# Recognizing an acidic surface with scattered nonpolar patches

The YcdB/YcdC domain-containing protein of Aneurinibacillus aneurinilyticus presents a mixed chemical problem. Aromatic and methionine side chains lie among acidic loops, beside a strand with free backbone groups and a tail rich in carboxylates. A partner must cover nonpolar surface while satisfying the polar groups around it.

The target sequence is: YLDYQFSTKDNQVIADMSTDRKTGQVRSASVFINEEPKMQAAKITEEQAFIVAHDFLETYADSSATELELQQKIFEEPEIPSWVDKSKLPEMTDDPNGTYSFYFTKLHQGIPVQDHSYHVSIDKQTGKVASFHLFTPSKKVELPDSQNIVTKEDALATLIKHRPPLELKYTWSWYMGQQAPAPLLVYTWDNSDGFGYVDALTGEYIKEPIDQEDE

The starting 90-residue minibinder is: KRYKLYAFFFPEGNRFYLRVYLFDGRRRLAKVVFSVNARFLKNPDRRFRFMERAIAKVLKRFGLTFSDVKITRFPPPEYDRHRPSLDLDD

Modelled complex:
């Protein structure tokens, strides 16, 4: 990919663009404004914006965007626990530029393809695309056919057979930097030896090492 | 609030990325990128907890707490790609 960034001298407005090196296709474009927007009521609904976003992907992201699954929420806020001091919570917003954001995952034979993702944001006032990102491979990927797979019952039995042991420990709940006043005594899975999944074509258990958060 | 924190969440390949920017007015104090295998974050509430931990780490570096900041989530910008900057005011 080839990447371009443009900014004002004070870093208040930053524009980004990314292109495919071989084809010149623009694969992402966005504008970030580090200033508080003036709040105005939206002129379009989320449903209208969704249609615009979906039509944009079908038109721009090339063929085969016929099956997309909308991700309902990128983040889901848990209920605020009763022990939390609400006066110490941050001010939160999901709309820095007055937009609706949509994330889609491609489906193949009705099954989500994890690394085929799309993001589109729609301006609440104009109804036009404000930003987009194509998080898909540039090369075509061959996907296994899904017609001859093991049953969910067989896959579940295999997962249960390989389940990690339980461990017993004391733990405290946390919420936005606040610790619960009392601990819980809990059983939880001991995943120190890894966790796995079942190959749907063969029924075999595949164990992966514990992934670590990278910084 | 004086401090502004921007948290941009984006999937790529088999990983979820969270890019955190911290500003004091117009001055960028930090840019930190976190990631984890997407398998562990398929549930949106687990993405929220991942974001919470990441933000807490950044705030701690500057002696700040969650009450000190306005947090804005998504859309993802492409700030971590290295390109010459151009002045848009010109």
């Amino acid at each position: 990919y080839l990447d371009y960034q443009f900014s004002t001298k004070d870093n208040q407005v930053i524009a980004d663009m990314s292109t495919d090196r071989k084809t010149g296709q623009v694969r992402s474009a966005s504008v970030f404004i580090n200033e508080e927007p003036k709040m105005q009521a939206a002129k379009i609904t989320e449903e209208q914006a969704f249609i615009v976003a979906h039509d944009f992907l079908e038109t721009y992201a090339d063929s085969s965007a016929t099956e997309l699954e909308l991700q309902q929420k990128i983040f889901e806020e848990p209920e605020i626990p009763s022990w939390v001091d609400k006066s110490k919570l941050p001010e939160m917003t999901d709309d820095p530029n007055g937009t609706y954001s949509f994330y889609f995952t491609k489906l193949h034979q009705g099954i989500p393809v994890q690394d085929h993702s799309y993001h589109v944001s729609i301006d609440k006032q104009t109804g036009k695309v404000a930003s987009f990102h194509l998080f898909t491979p540039s090369k075509k990927v061959e996907l296994p056919d899904s017609q001859n797979i093991v049953t969910k019952e067989d896959a579940l039995a295999t997962l249960i057979k390989h389940r990690p042991p339980l461990e017993l420990k004391y733990t405290w709940s946390w919420y936005m930097g606040q610790q619960a006043p009392a601990p819980l005594l809990v059983y939880t899975w001991d995943n120190s030896d890894g966790f796995g999944y079942v190959d749907a074509l063969t029924g075999e258990y595949i164990k992966e090492p514990i992934d670590q958060e990278d910084e | 609030k004086r401090y502004k924190l921007y948290a941009f969440f984006f999937p790529e390949g088999n990983r979820f990325y969270l890019r955190v920017y911290l500003f004091d007015g117009r001055r960028r104090l930090a840019k930190v990128v976190f990631s984890v295998n997407a398998r562990f974050l398929k549930n949106p509430d687990r993405r929220f907890r991942f974001m919470e931990r990441a933000i807490a780490k950044v705030l701690k570096r500057f002696g700040l707490t969650f009450s000190d900041v306005k947090i804005t989530r998504f859309p993802p910008p492409e700030y971590d790609r290295h390109r010459p900057s151009l002045d848009l005011d010109d």

All structures here are computed, and the effect of each change is inferred from those predictions rather than measured. Each step alters the baseline, meaning the best design so far. Substitutions always belong to the binder.

## The helix and the strand pairings

Step 1 is S35H/E52F/S67Q. Binder S35 and S67 form backbone hydrogen bonds with target D214 and K88, while E52, on the binder's helix, rests against target Y175 and M176 and bonds to the M176 backbone. Predicted binding is far weaker, and the baseline stands. No reliable arrangement of the complex emerges, so contacts cannot identify the cause.

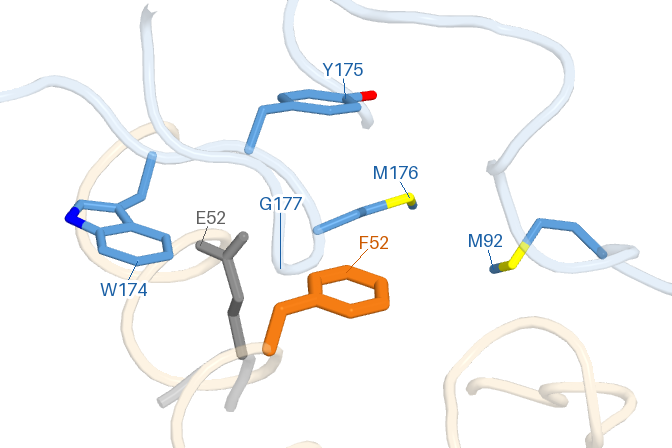
E52F near target W174, Y175 and M176, with the old side chain gray, the new one orange and target residues blue. The close-ups each come from a single predicted structure, whose polar contacts are dashed; only those that persist from model to model count as bonds in the text.

Step 2, E52V/E78A, changes the same helix position and a loop glutamate that touches target H133. Predicted affinity is about the same, and neither substitution is kept. V52 still meets target M176, A78 has no steady partner, and binder R53 loses its salt bridge to target E213. Neither binder glutamate appears essential.

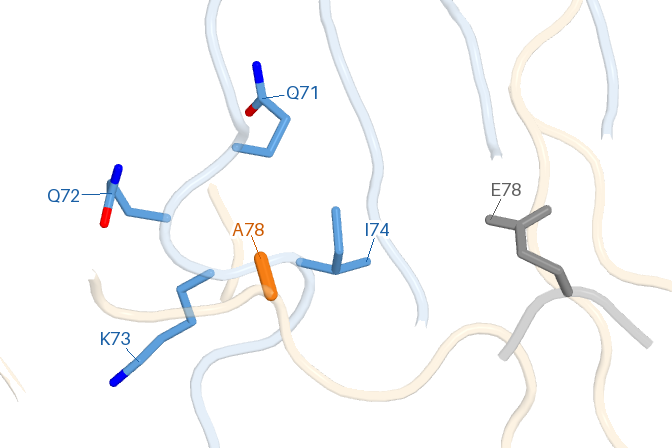
E78A with target Q71, Q72, K73 and I74, the old binder overlaid on the new pose.

In step 3, F10S/S35V/P84S replaces a ring lying against target F135, the strand residue paired with target D214, and a proline grazing target Q5. The variant is a poorer predicted binder and is dropped. The binder shifts, none of the new residues holds a contact, and its R15 loses a salt bridge to target D214. A loosened hold on the acidic tail may contribute.

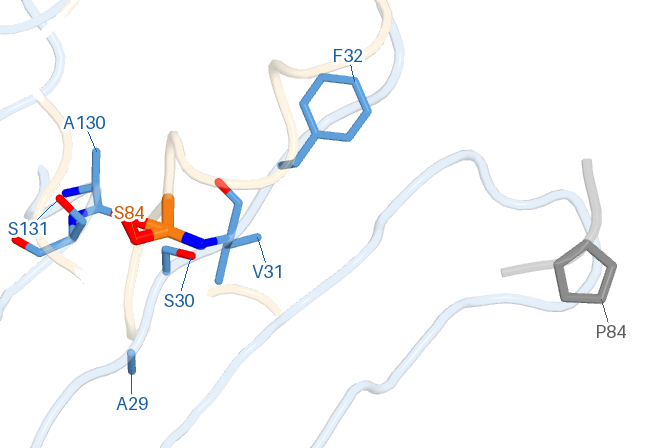
P84S with target S30, V31, F32 and S131, the old binder overlaid on the new pose.

## The binder's loops and neighboring contacts

Step 4 makes R81L/S85D/L88E in the binder's terminal loop. R81 has no steady partner, while S85 and L88 only brush the target around S7. Predicted binding is essentially unchanged, so the baseline remains. The replacements make no lasting contacts, suggesting that these positions contribute little in this pose.

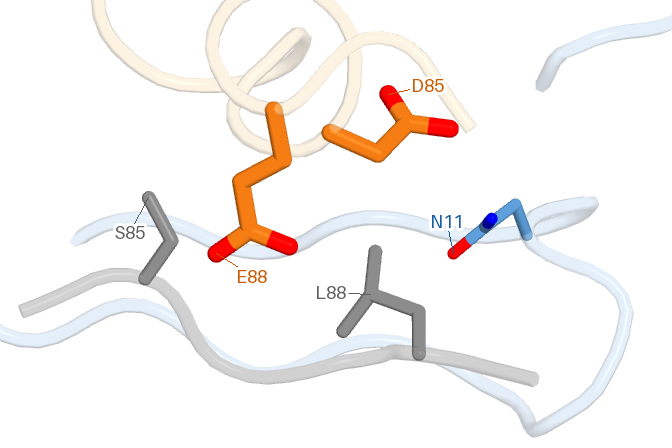
L88E and S85D with target N11, the old binder overlaid on the new pose.

Step 5 is G25W/N37E/R53Q. Binder G25 skims target N34, N37 has a backbone hydrogen bond with target D211, and R53 pairs with target E213. Predicted affinity is much lower, and the set is discarded. No dependable pose is available, but adding an acid and removing a positive charge beside the acidic tail could cause repulsion.

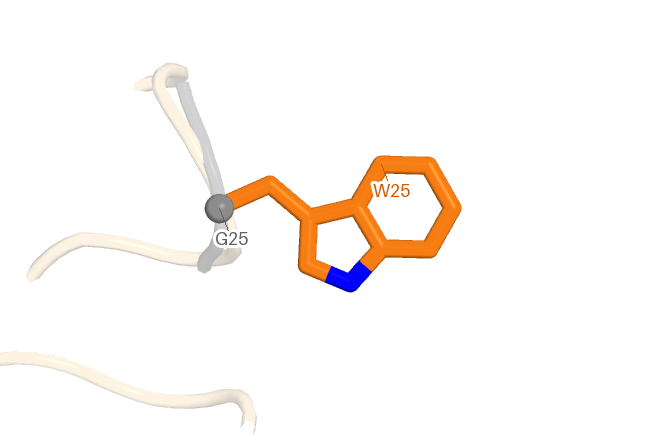
G25W overlaid on the earlier design's pose, with no target residue close enough to draw.

Step 6, F10I/E52I/Y79V, alters the binder's contacts with target F135, with Y175 and M176, and with I14 and F32, respectively. This is a far poorer predicted binder and is not retained. Its placement is uncertain, leaving the loss unexplained by contacts.

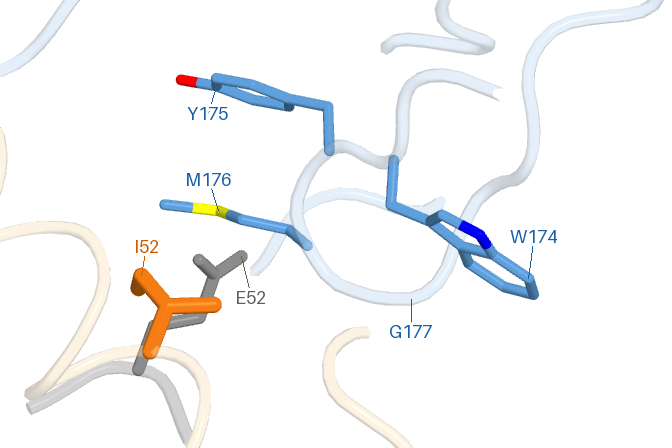
E52I beside target W174, Y175, M176 and G177.

Step 7 brings P11L/T72I to the binder's first and fourth strands, where P11 touches target F135 and T72 meets target T93 and P96. Predicted affinity holds roughly level, and the starting design stays the baseline. L11 makes a backbone hydrogen bond to target S117, while I72 keeps only P96. Gains and losses may offset each other.

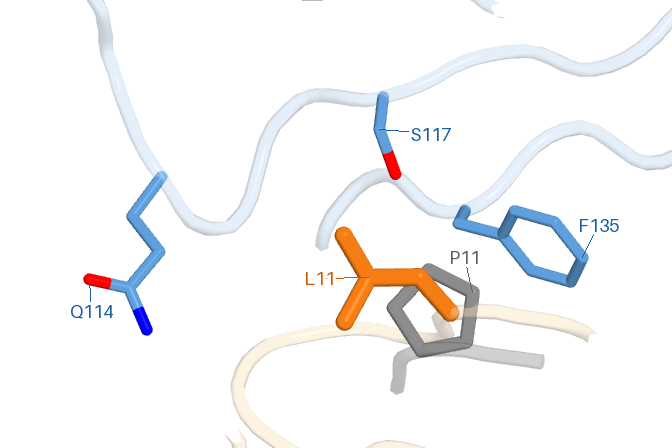
P11L among target Q114, S117 and F135.

## The surface around target F75 and M176

Step 8 changes the helix through R47F/F48M. R47 bonds to the backbone of target K73 and I74 and lies against F75; binder F48 covers target E77, P78 and M176. Predicted binding is weaker, and the pair is rejected. In a shifted pose, F47 retains target F75 but M48 scarcely reaches M176. Losing arginine's hydrogen bond donors, the broad ring at position 48, or both is a plausible cause.

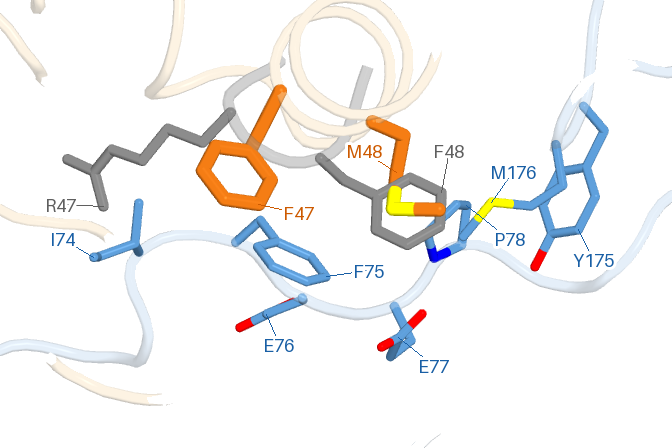
R47F and F48M with target I74, F75, E77, P78 and M176.

Step 9, R47L/F50D, replaces that arginine along with a phenylalanine resting on target E213. Predicted affinity falls sharply, so the baseline is unchanged. The complex has no trustworthy geometry, though leucine cannot supply arginine's side-chain hydrogen bonds, and aspartate may repel target E213.

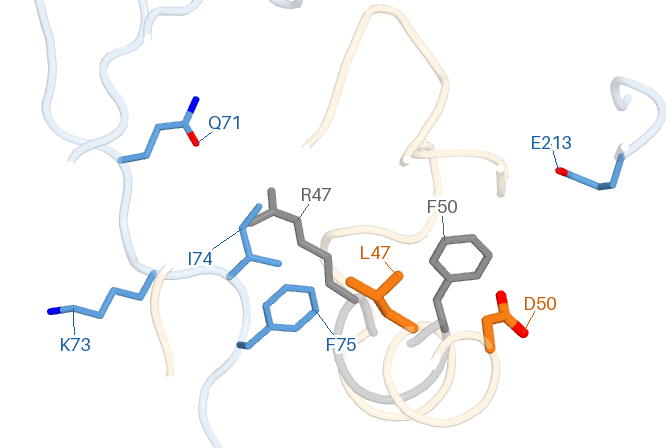
R47L and F50D with target K73, I74, F75 and E213.

Step 10 is M51W/S67G/Y79A. Helix residue M51 touches target F75, S67 pairs with target K88, and Y79 lies against target I14 and F32. The result is a better predicted binder and becomes the baseline. The pose adjusts, with W51 spanning target F75, M92 and M176. G67 keeps the backbone bond, and A79 has no steady contact. The large indole plausibly fills the space between these nonpolar groups, although its effect is not isolated.

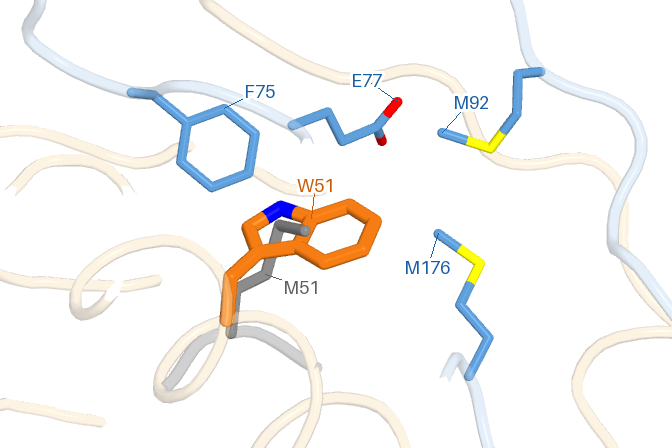
M51W among target F75, E77, M92 and M176.

## The target's sheet, flanking loops and acidic tail

Step 11, F10L/F74T, replaces binder rings that now touch target Y103 and P96, respectively. There is little change in predicted binding, and the pair is left behind. Both new side chains make only glancing contacts as the binder shifts, while its R47 settles against target I74 and F75, perhaps compensating.

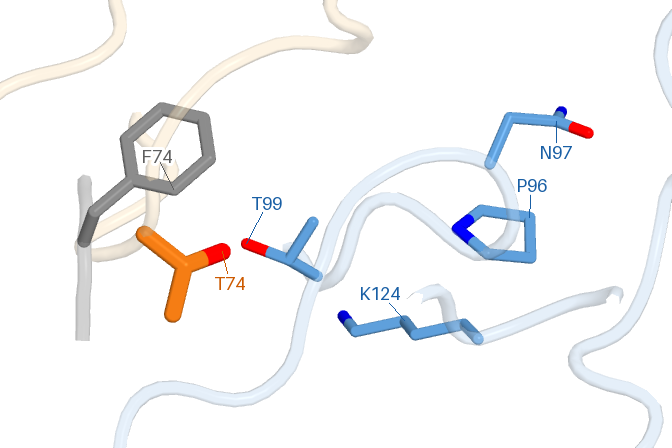
F74T near target P96, N97, T99 and K124.

Step 12 is R39S/P44R/F66L. Binder R39 forms a salt bridge with target E208, P44 meets target K73, F75 and E76, and F66 sits against target P90, M176 and G177. Predicted binding is much weaker, and none is kept. With no credible pose, lost charge pairing cannot be distinguished from disturbed packing as the cause.

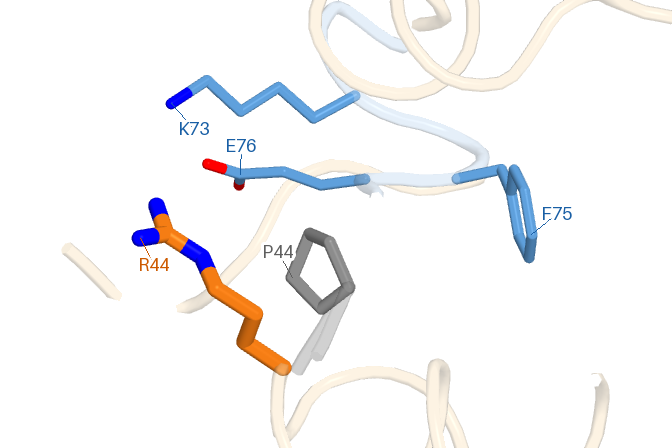
P44R overlaid on the earlier design's pose, with target K73, F75 and E76.

In step 13, R15Y/F50G replaces a second-strand arginine that bridges target D211 and D214, and the helix ring against target E213. The variant has far lower predicted affinity and is set aside. Neither new residue holds a contact, the pose moves, and binder V32 leaves target E215. Weakened recognition of the tail is the likely reason.

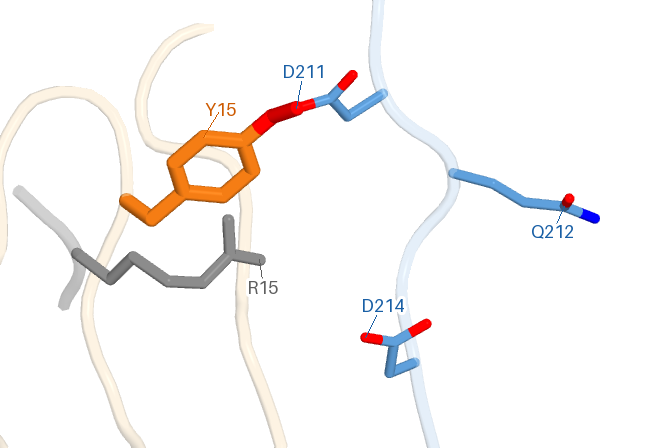
R15Y beside target D211, Q212 and D214.

Step 14 is P11L/P76G. In this baseline, P11 touches target I74 and Y103, and loop residue P76 touches target D94. Predicted binding is stronger, and both substitutions are carried forward. L11 lies against target Y103 and S117, while G76 only grazes target Y103 and H119. The repositioned binder gives up its Y6 and F8 contacts with target F32, but its P75 gains a backbone hydrogen bond to target S101. Removing prolines may let the chain settle onto the sheet. Since P11L brings no net gain in step 7, any benefit from it may depend on context.

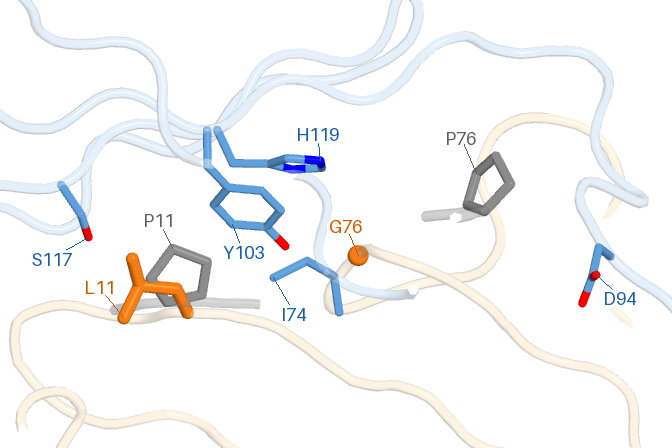
P11L and P76G with target I74, D94, Y103, S117 and H119.

Step 15, E12T/F74L, changes strand residues that contact target F135 and target P96 and N97, respectively. Predicted affinity is lower, and the baseline stays. T12 still meets target F135, and L74 touches target F32 and P96. Binder L11 and P75, however, lose their contact with target Y103 and bond to S101, respectively, so the cost may be indirect.

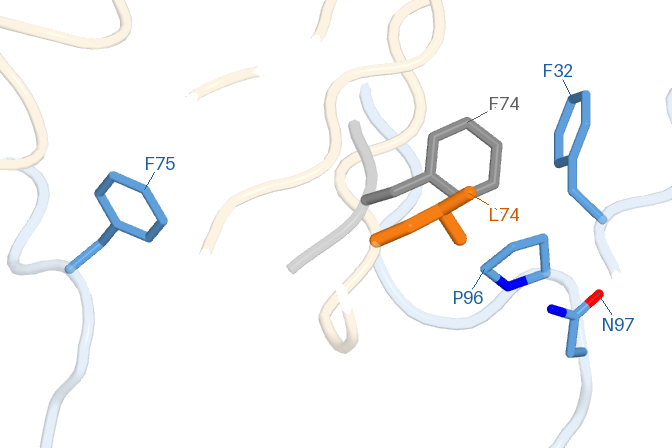
F74L with target F32, F75, P96 and N97.

## The interface as a whole

The best design is that of step 14, carrying P11L/M51W/S67G/P76G/Y79A. It is a far better predicted binder than the start, with a confidently modelled interface.

Its sequence is: KRYKLYAFFFLEGNRFYLRVYLFDGRRRLAKVVFSVNARFLKNPDRRFRFWERAIAKVLKRFGLTFGDVKITRFPGPEADRHRPSLDLDD

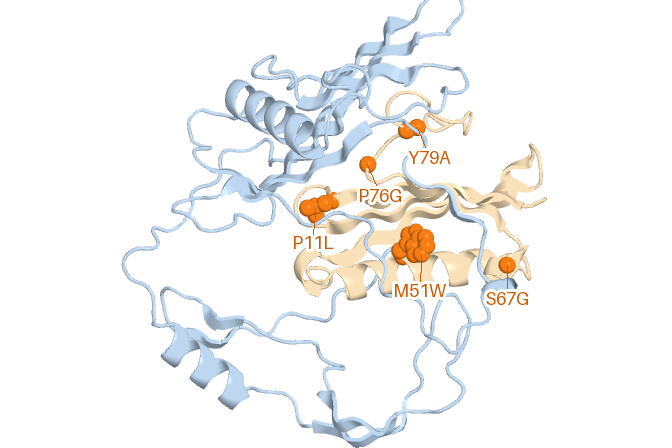
The final complex, with the target pale blue, the binder pale orange and side chains that differ from the start as orange spheres.

The predictions favor large nonpolar side chains at binder positions 48, 51 and 66, gathered around target M176, with W51 also reaching target F75 and M92. Beside them, binder R47 supplies a hydrogen bond to the target backbone. Binder residues 67, 69, 71 and 73 pair through their backbones with target K88, E91 and T93, a role for which glycine suffices at 67. Near the target's sheet, leucine at binder position 11 together with glycine at 76 is preferred to the original prolines.

At the acidic tail, the predictions favor positive charge from binder R15, K57 and R61, an aromatic ring at 50, and preserved hydrogen bonds at 35 and 37. They argue against adding acids beside that tail or stripping the helix of R47 and its aromatic rings, although these preferences all come from substitutions made in combination.